Researcher: The target is an NAD(+)--protein-arginine ADP-ribosyltransferase from Bifidobacterium, and the binder is a 66-residue minibinder.

Target sequence: MGGRGATSSHGKTKTKEKPRQKGHLTGDQIPKNAEETAKYIGSTVQEAKDMFDAVQDFTGSAYSGIRRAQRGEKASDIPELQKKYDSEAKRIEGYIERAPKWGGGVTYRGMSLPASAVKGLKVGGTFDVNLGTASWSTQESTARNFAKSSSGDKPVVFVSQTQSKGTSIKHISRFTKENEVLVSKNAKYTVTNISTKPGSPYTYVYVKES

Starting binder: MKFTKEELYEIAFKVLFKIYVEARRRGLIDPEGNLNEKVLKAYEKAIYELAKVLEKDPELAEKLAQ

A model of the two together, with the target as the first chain:
């Protein structure tokens, strides 16, 4: 029986649904090499190696350079590094596009924001700051640590129940204890609730995917 | 030469990762986890210089790539 997806291409088995992840990969679920990674994301072995390296670099010192490249900014004065960041910016999004998507529950992202930016957040508002590809965590404490600032900025913790454009990268990250879910630069959110508590420096901003 | 220039930079990135870890542990990062600009520039120069050494020494590059 032909599918009822009238807009589908002839190759209806291409970007098919992968089961959503119920949590971070553990034990035998973890791809152990480039060949297993290629099977996990549905790529060639070389593509898988390149994407894995890019994601791993993003969890480390390439974070700033890759995100600057995504915004169209000059990421480095060293041409070879600029080229690396440009390539990796595409590869990390390619990884997210191919990998099984997150279905393991709530994730958190900590940020320090100017007080004026916090005051501008409102229920029903869109989360319209384009920061590029972003790491969220399944651990609230990780997000709180990132939200802290000594510069007078306000610590903010964003909370989302779902990340349909995200994928677990705990098994790739150089910091496995951060329990990272890598989320596409194309993810968008709407604020559903904003919470503060007496005695706490944190502002919690609850969002839903939009 | 066995490695492309891109591969030499990746090798250098992986070799120098311990320096990044130590800089992070010493609080040389901003609230979003970025290295401060001075440390970042120094780190990137170190990557560049190591990649140049590896370009001239394929045996060392191969050993460090493992």
């Amino acid at each position: 029986m032909g599918g009822r997806g009238a807009t589908s291409s002839h190759g209806k088995t291409k970007t098919k649904e992968k089961p959503r992840q119920k949590g971070h990969l553990t034990g035998d679920q973890i791809p152990k090499n480039a060949e297993e990674t290629a099977k996990y994301i549905g790529s060639t072995v070389q593509e898988a190696k390149d994407m894995f390296d890019a994601v791993q670099d993003f969890t480390g010192s390439a974070y700033s350079g890759i995100r600057r490249a995504q915004r169209g900014e000059k990421a480095s004065d060293i041409p070879e590094l600029q080229k690396k960041y440009d390539s990796e910016a595409k590869r990390i999004e390619g990884y997210i596009e191919r990998a099984p998507k997150w279905g393991g529950g709530v994730t958190y992202r900590g940020m320090s924001l100017p007080a004026s930016a916090v005051k501008g957040l409102k229920v029903g508002g869109t989360f319209d700051v384009n920061l590029g590809t972003a790491s969220w965590s399944t651990q609230e404490s990780t997000a709180r640590n990132f939200a802290k600032s000594s510069s007078g900025d306000k610590p903010v913790v964003f909370v989302s129940q779902t990340q349909s454009k995200g994928t677990s990268i705990k098994h790739i990250s150089r910091f496995t204890k951060e329990n990272e879910v890598l989320v596409s630069k194309n993810a968008k959110y709407t604020v559903t609730n904003i919470s503060t508590k007496p005695g706490s420096p944190y502002t919690y901003v609850y969002v839903k995917e939009s | 030469m066995k490695f492309t220039k891109e591969e030499l930079y990746e090798i250098a990135f992986k070799v120098l990762f311990k320096i990044y870890v130590e800089a992070r542990r010493r609080g040389l990062i901003d609230p979003e986890g970025n290295l401060n600009e001075k440390v970042l520039k120094a780190y990137e120069k170190a990557i560049y210089e190591l990649a140049k050494v590896l370009e001239k020494d394929p045996e060392l590059a191969e050993k460090l790539a493992q």

What does the site look like?

Modeller: It mixes charged, polar and hydrophobic groups. Target helices contribute residues such as D53, D57, A62, Y63, E80, L81, K84 and Y85, and its loops add G60, S61, S76, I78, R174 and F175. Every structure and outcome here comes from prediction, with nothing measured in a lab. Each trial is compared with the parent, the best design so far.

Researcher: Trial 1 changes E to L at position 6 and N to G at position 34. Binder E6 forms a salt bridge with target R91, and N34 rests against target S64. What happens?

Modeller: The pair is predicted to impair binding. L6 only grazes target K84, and G34 hardly reaches target Y63 and S64. The lost charge pair or a flexible glycine in the second helix could be responsible.

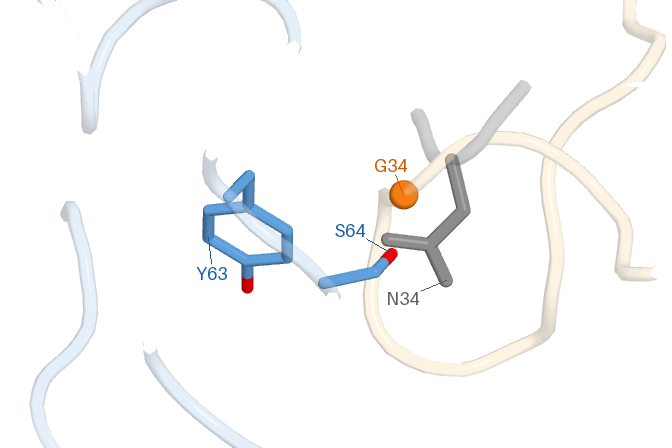
N to G at position 34 near target Y63 and S64, with the old side chain gray, the new one orange and target residues blue. These views use one predicted model apiece and draw its polar contacts as dashes; a bond that most other predictions lack is treated as absent in the text.

Researcher: Trial 2 changes P to A at position 31 and K to A at position 41. P31, in the binder's loop, lies against target S112, while K41 just brushes target D77.

Modeller: Predicted affinity falls. A31 only skims target F146, and A41 has no lasting contact. Proline may help hold the loop's shape, though this trial cannot separate the changes.

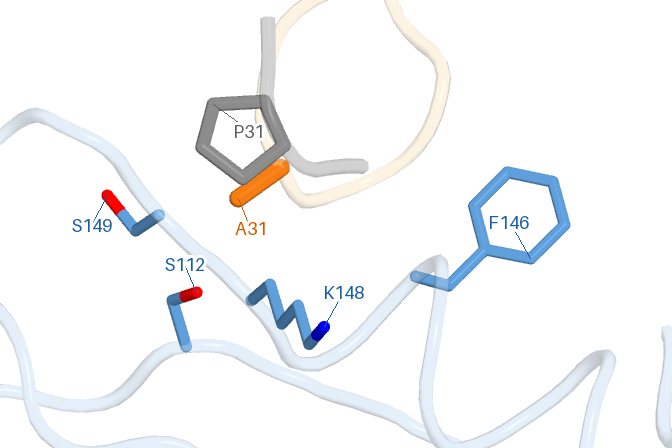
P to A at position 31, with target S112, F146, K148 and S149.

Researcher: Trial 3 changes Y to R at position 9 and E to V at position 44. Y9 leans on target E80 and L81. E44 hydrogen-bonds to target S76 and Y85 and also touches L81.

Modeller: This is expected to be a much weaker binder, with no reliable placement on the target. Arginine gives up the aromatic ring and valine cannot make those hydrogen bonds, so either loss could matter.

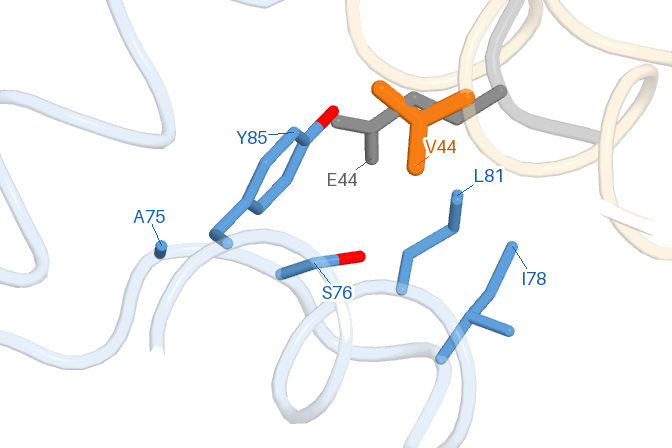
E to V at position 44, laid onto the parent's pose, with target S76, I78, L81 and Y85.

Researcher: Trial 4 changes I to P at position 47, which only lightly touches target L81.

Modeller: That is predicted to be very harmful, and the binding pose becomes uncertain. So faint a contact hardly explains it. More likely, proline, which lacks a backbone NH, disrupts the binder's second helix.

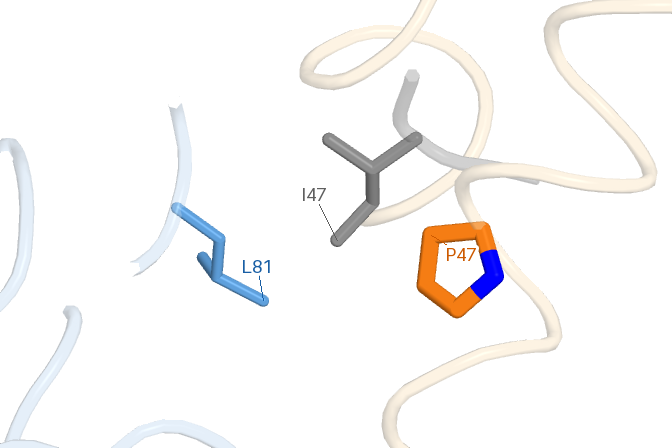
I to P at position 47, beside target L81.

Researcher: Trial 5 changes F to T at position 13 and E to V at position 44. F13 sits against target A62, L81 and K84, and E44 bonds to target S76 and Y85.

Modeller: Predicted affinity falls sharply, and no trustworthy pose emerges. Threonine is probably too small to replace the ring, but the valine also removes hydrogen bonding, so neither can be singled out.

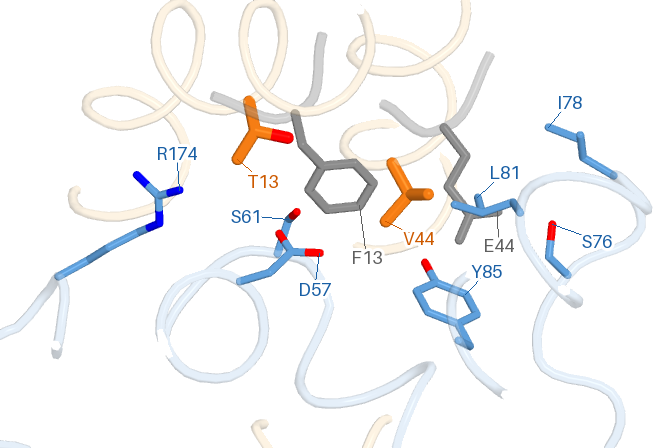
E to V at position 44 and F to T at position 13, with target residues including D57, S76, L81 and Y85.

Researcher: Trial 6 changes E to P at position 10 and E to F at position 44, the partner of target S76 and Y85. E10 makes a salt bridge with target K84, touches D53, and lies near the like charges of D53, D57 and E88.

Modeller: Together they are predicted to diminish binding greatly, leaving the placement unresolved. Proline may distort the first helix, and phenylalanine puts a bulky ring where a carboxylate accepted hydrogen bonds.

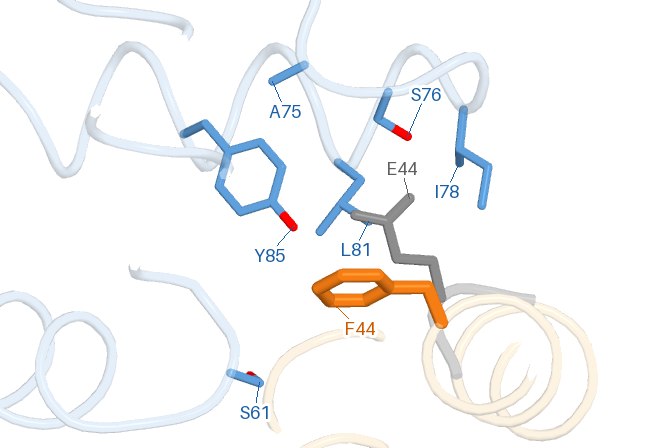
E to F at position 44, with target residues including S76, I78, L81 and Y85.

Researcher: Trial 7 changes E to P at position 10 alone, replacing the partner of target K84.

Modeller: It is predicted to impair binding severely, again without a dependable pose. The proline is therefore enough by itself, probably through damage to the helix, and trial 6 tells us little about phenylalanine.

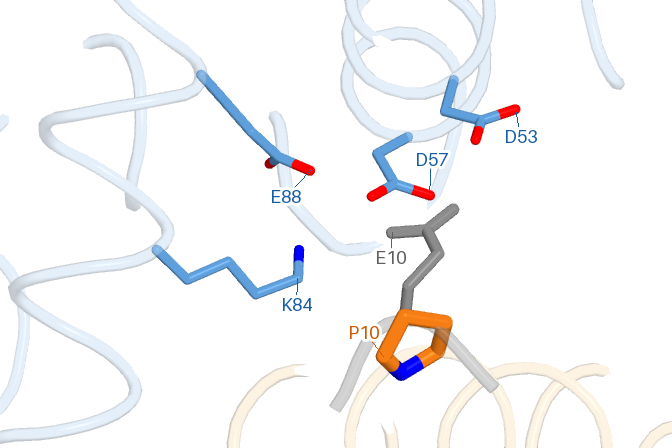
E to P at position 10, with target D53, D57, K84 and E88.

Researcher: Trial 8 changes E to M at position 44 and K to F at position 45. E44 has its bonds to target S76 and Y85, while K45 scarcely meets target I78.

Modeller: The result is expected to be a far weaker binder, and its position on the target is unclear. Methionine has the reach of glutamate but is a poor hydrogen-bond partner. That may matter, although the new ring could contribute too.

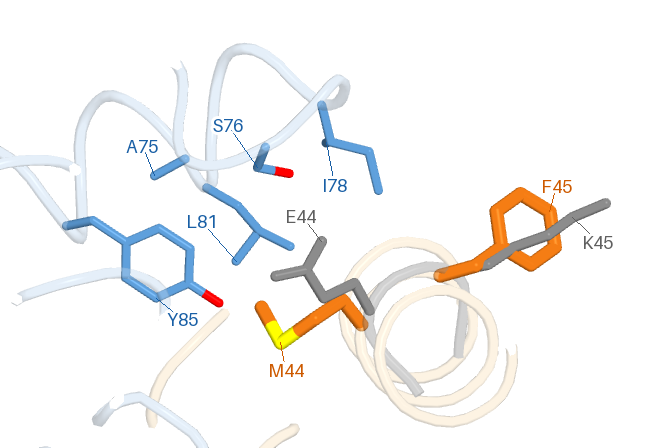
E to M at position 44 and K to F at position 45, laid onto the parent's pose, with target S76, I78 and Y85.

Researcher: Trial 9 changes E to D at position 10, where the glutamate pairs with target K84 among acidic neighbours.

Modeller: Predicted affinity falls. D10 keeps that salt bridge and stays near target D57 and E88, so the contacts offer little explanation. Aspartate's shorter reach or lower helix propensity may be the cost.

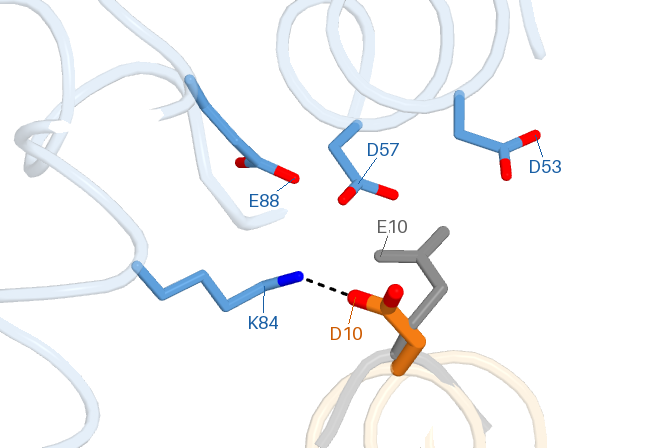
E to D at position 10, with target D53, D57, K84 and E88.

Researcher: Trial 10 changes N to P at position 34, which rests on target S64.

Modeller: This is predicted to boost binding, and it becomes the parent. P34 has no persistent target contact. Elsewhere, binder K5 gains a salt bridge with target E80, and binder E6 switches from target R91 to K83. Similar shifts appear in trial 2, so they cannot be the whole story. Position 34 is at the start of the second helix, where proline fits well and may stiffen the backbone.

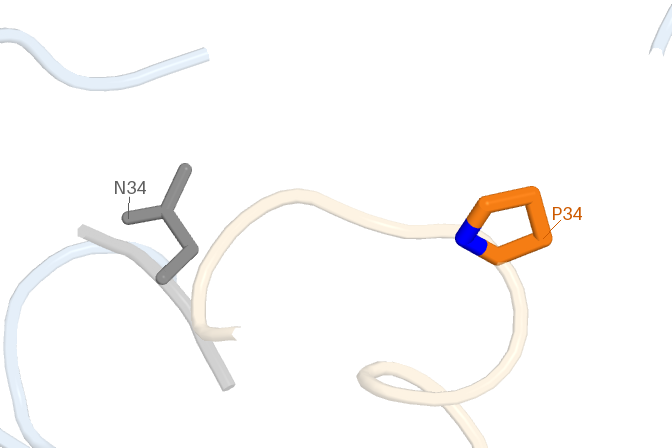
N to P at position 34, with the old binder laid onto the new pose and no target residue near enough to draw.

Researcher: Trial 11 changes F to Y at position 13. In this parent, F13 nestles against target D57, A62 and K84.

Modeller: The change is predicted to be harmful. Y13 still touches target D57 and K84, and it hydrogen-bonds to S61 and the backbone of A62. Those bonds may not repay the cost of fitting a hydroxyl into a spot that suits a plain ring.

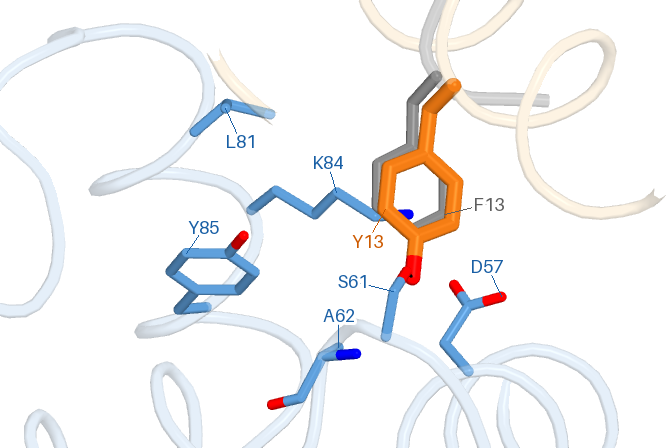
F to Y at position 13, with target residues including D57, S61, A62 and K84.

Researcher: Trial 12 changes Y to K at position 9, whose ring now lies on target I78 and E80.

Modeller: Predicted affinity falls steeply, and no convincing pose remains. A positive charge near target E80 looks attractive, but the broad ring seems to matter more. That fits the arginine in trial 3 as well.

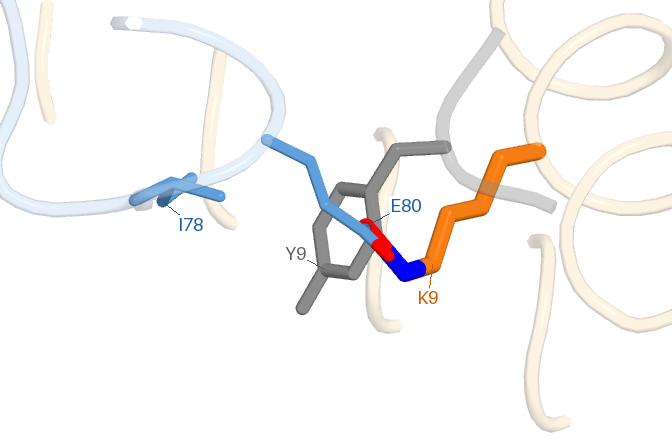
Y to K at position 9, with target I78 and E80.

Researcher: Trial 13 changes R to W at position 24. R24 touches target F175, pairs with E178 and hydrogen-bonds to the backbone of T59.

Modeller: It is predicted to diminish binding greatly. W24 lies against target F175 and K177 but makes neither polar link. Binder R25 also loses its contacts with target R174 and F175, which suggests the bulky ring unsettles this whole patch.

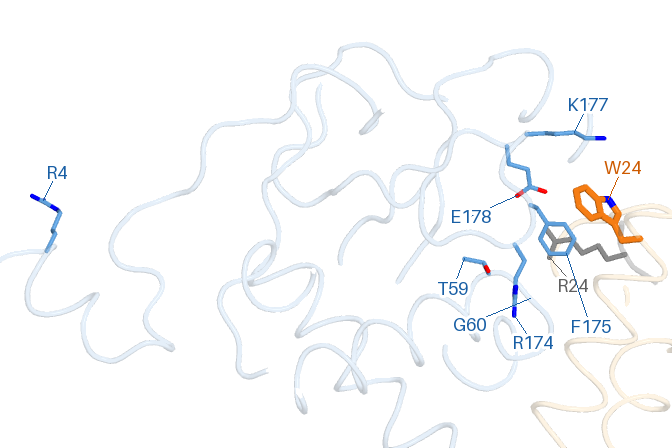
R to W at position 24, with target residues including T59, R174, F175, K177 and E178.

Researcher: Trial 14 changes E to D at position 37 and E to T at position 44. E37 pairs with target R68, and E44 bonds to target S76 and Y85.

Modeller: This is expected to be a weaker binder. D37 keeps its salt bridge, whereas T44 touches target I78 and makes neither hydrogen bond. That makes the short threonine the likelier cause, though it is not isolated.

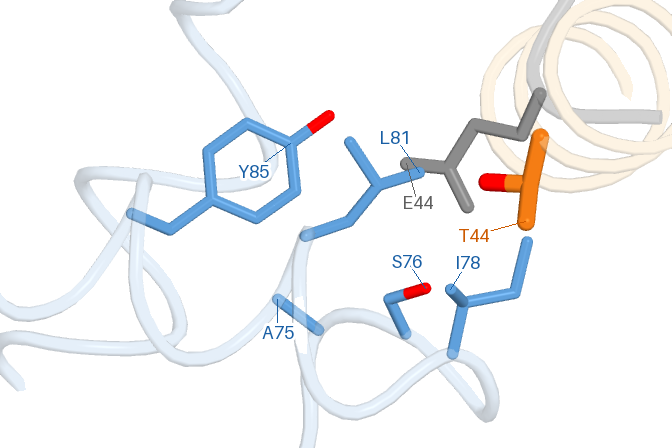
E to T at position 44, with target S76, I78, L81 and Y85.

Researcher: Trial 15 changes E to Q at position 7 and F to D at position 17. E7 has no regular target contact, and F17 lies against target D57, G60 and R174.

Modeller: The pair is predicted to improve binding, and both carry forward. Q7 stays off the target. D17 forms a salt bridge with target R174 and hydrogen-bonds to the side chain and backbone of S61, despite the like charge of nearby D57. Binder L40 also settles against target S61 and Y63. The polar network is a plausible reason, but Q7 may share the credit.

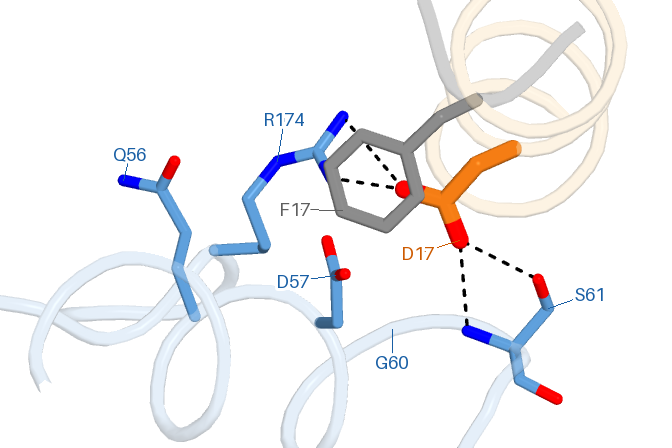
F to D at position 17, with target D57, G60, S61 and R174.

Researcher: Trial 16 changes K to A at position 41 and Y to L at position 43. Neither holds a steady target contact in this parent.

Modeller: Predicted affinity rises, and this becomes the parent. A41 remains clear of the target and L43 only grazes target S61, so contacts don't explain the gain. Both residues favor helices and may steady the binder's fold.

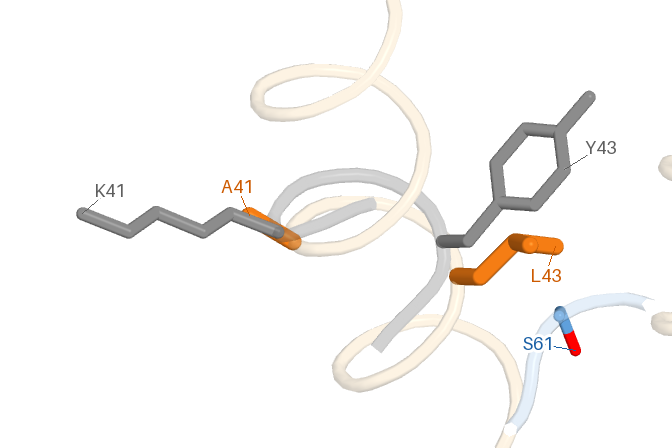
Y to L at position 43 and K to A at position 41, with target S61.

Researcher: Trial 17 changes E to Q at position 10 and E to M at position 32. E10 still pairs with target K84 amid acidic residues, and E32 touches target F146.

Modeller: These are predicted to be harmless, with no real gain, so the parent stays. Q10 hydrogen-bonds to target D57 and K84, and M32 keeps the contact with target F146. Relief from repulsion may offset the lost salt bridge.

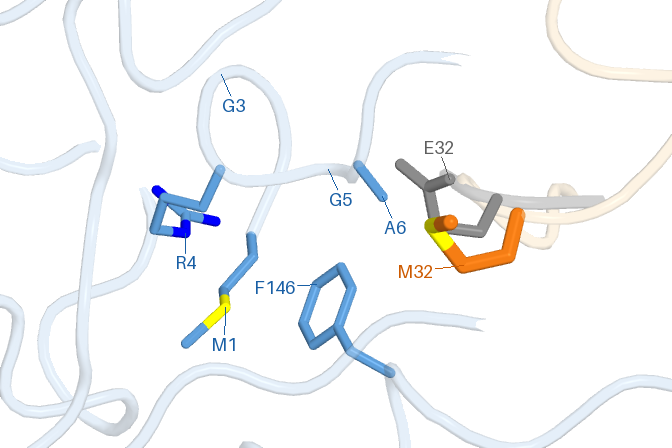
E to M at position 32, with target residues including R4 and F146.

Researcher: Trial 18 changes E to K at position 44, the hydrogen-bond partner of target S76 and Y85.

Modeller: That is predicted to impair binding. K44 bonds to the backbone of target A75 instead. As a lone change, it supports the inference that the two target hydroxyls prefer a long side chain that accepts hydrogen bonds.

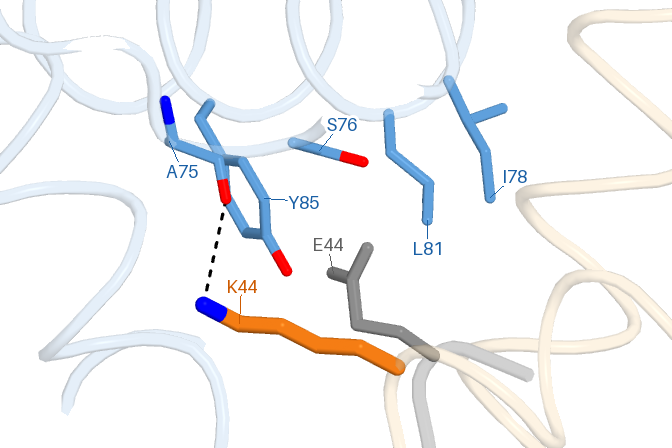
E to K at position 44, with target residues including A75, S76 and Y85.

Researcher: Which design is best overall?

Modeller: The one from trial 16, carrying Q7, D17, P34, A41 and L43. It is expected to be a much stronger binder than the start, and its modelled interface is confident.

Final binder: MKFTKEQLYEIAFKVLDKIYVEARRRGLIDPEGPLNEKVLAALEKAIYELAKVLEKDPELAEKLAQ

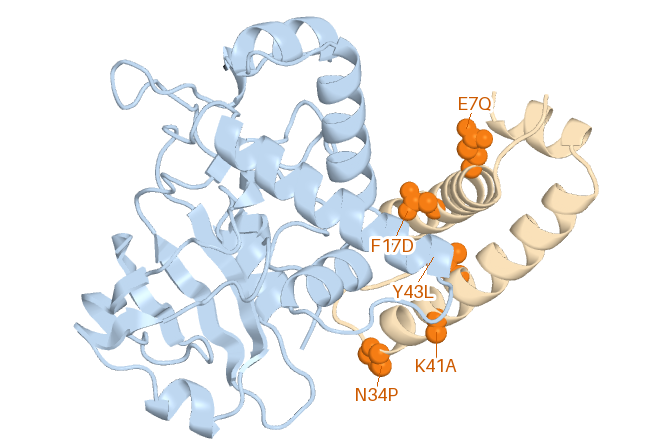
The whole final complex, with the target pale blue, the binder pale orange and side chains that differ from the start as orange spheres.

Researcher: What does this target want from a binder?

Modeller: The predictions favor aromatic rings on the first helix: tyrosine at position 9 against target I78 and E80, and phenylalanine at 13 against target D57, A62 and K84. They favor arginine over tryptophan at 24, beside target F175, and glutamate at 44 for target S76 and Y85. Aspartate at 17 appears to suit target S61 and R174, while position 10 seems to take glutamate or glutamine facing target K84. Proline at 34, and alanine at 41 together with leucine at 43, probably help through the binder's own shape.

The predictions argue against proline within the helices at 10 or 47, a positive side chain at 9, an added hydroxyl at 13 and aspartate at 10. Every variant that replaces E44 also does worse, though mostly alongside another change.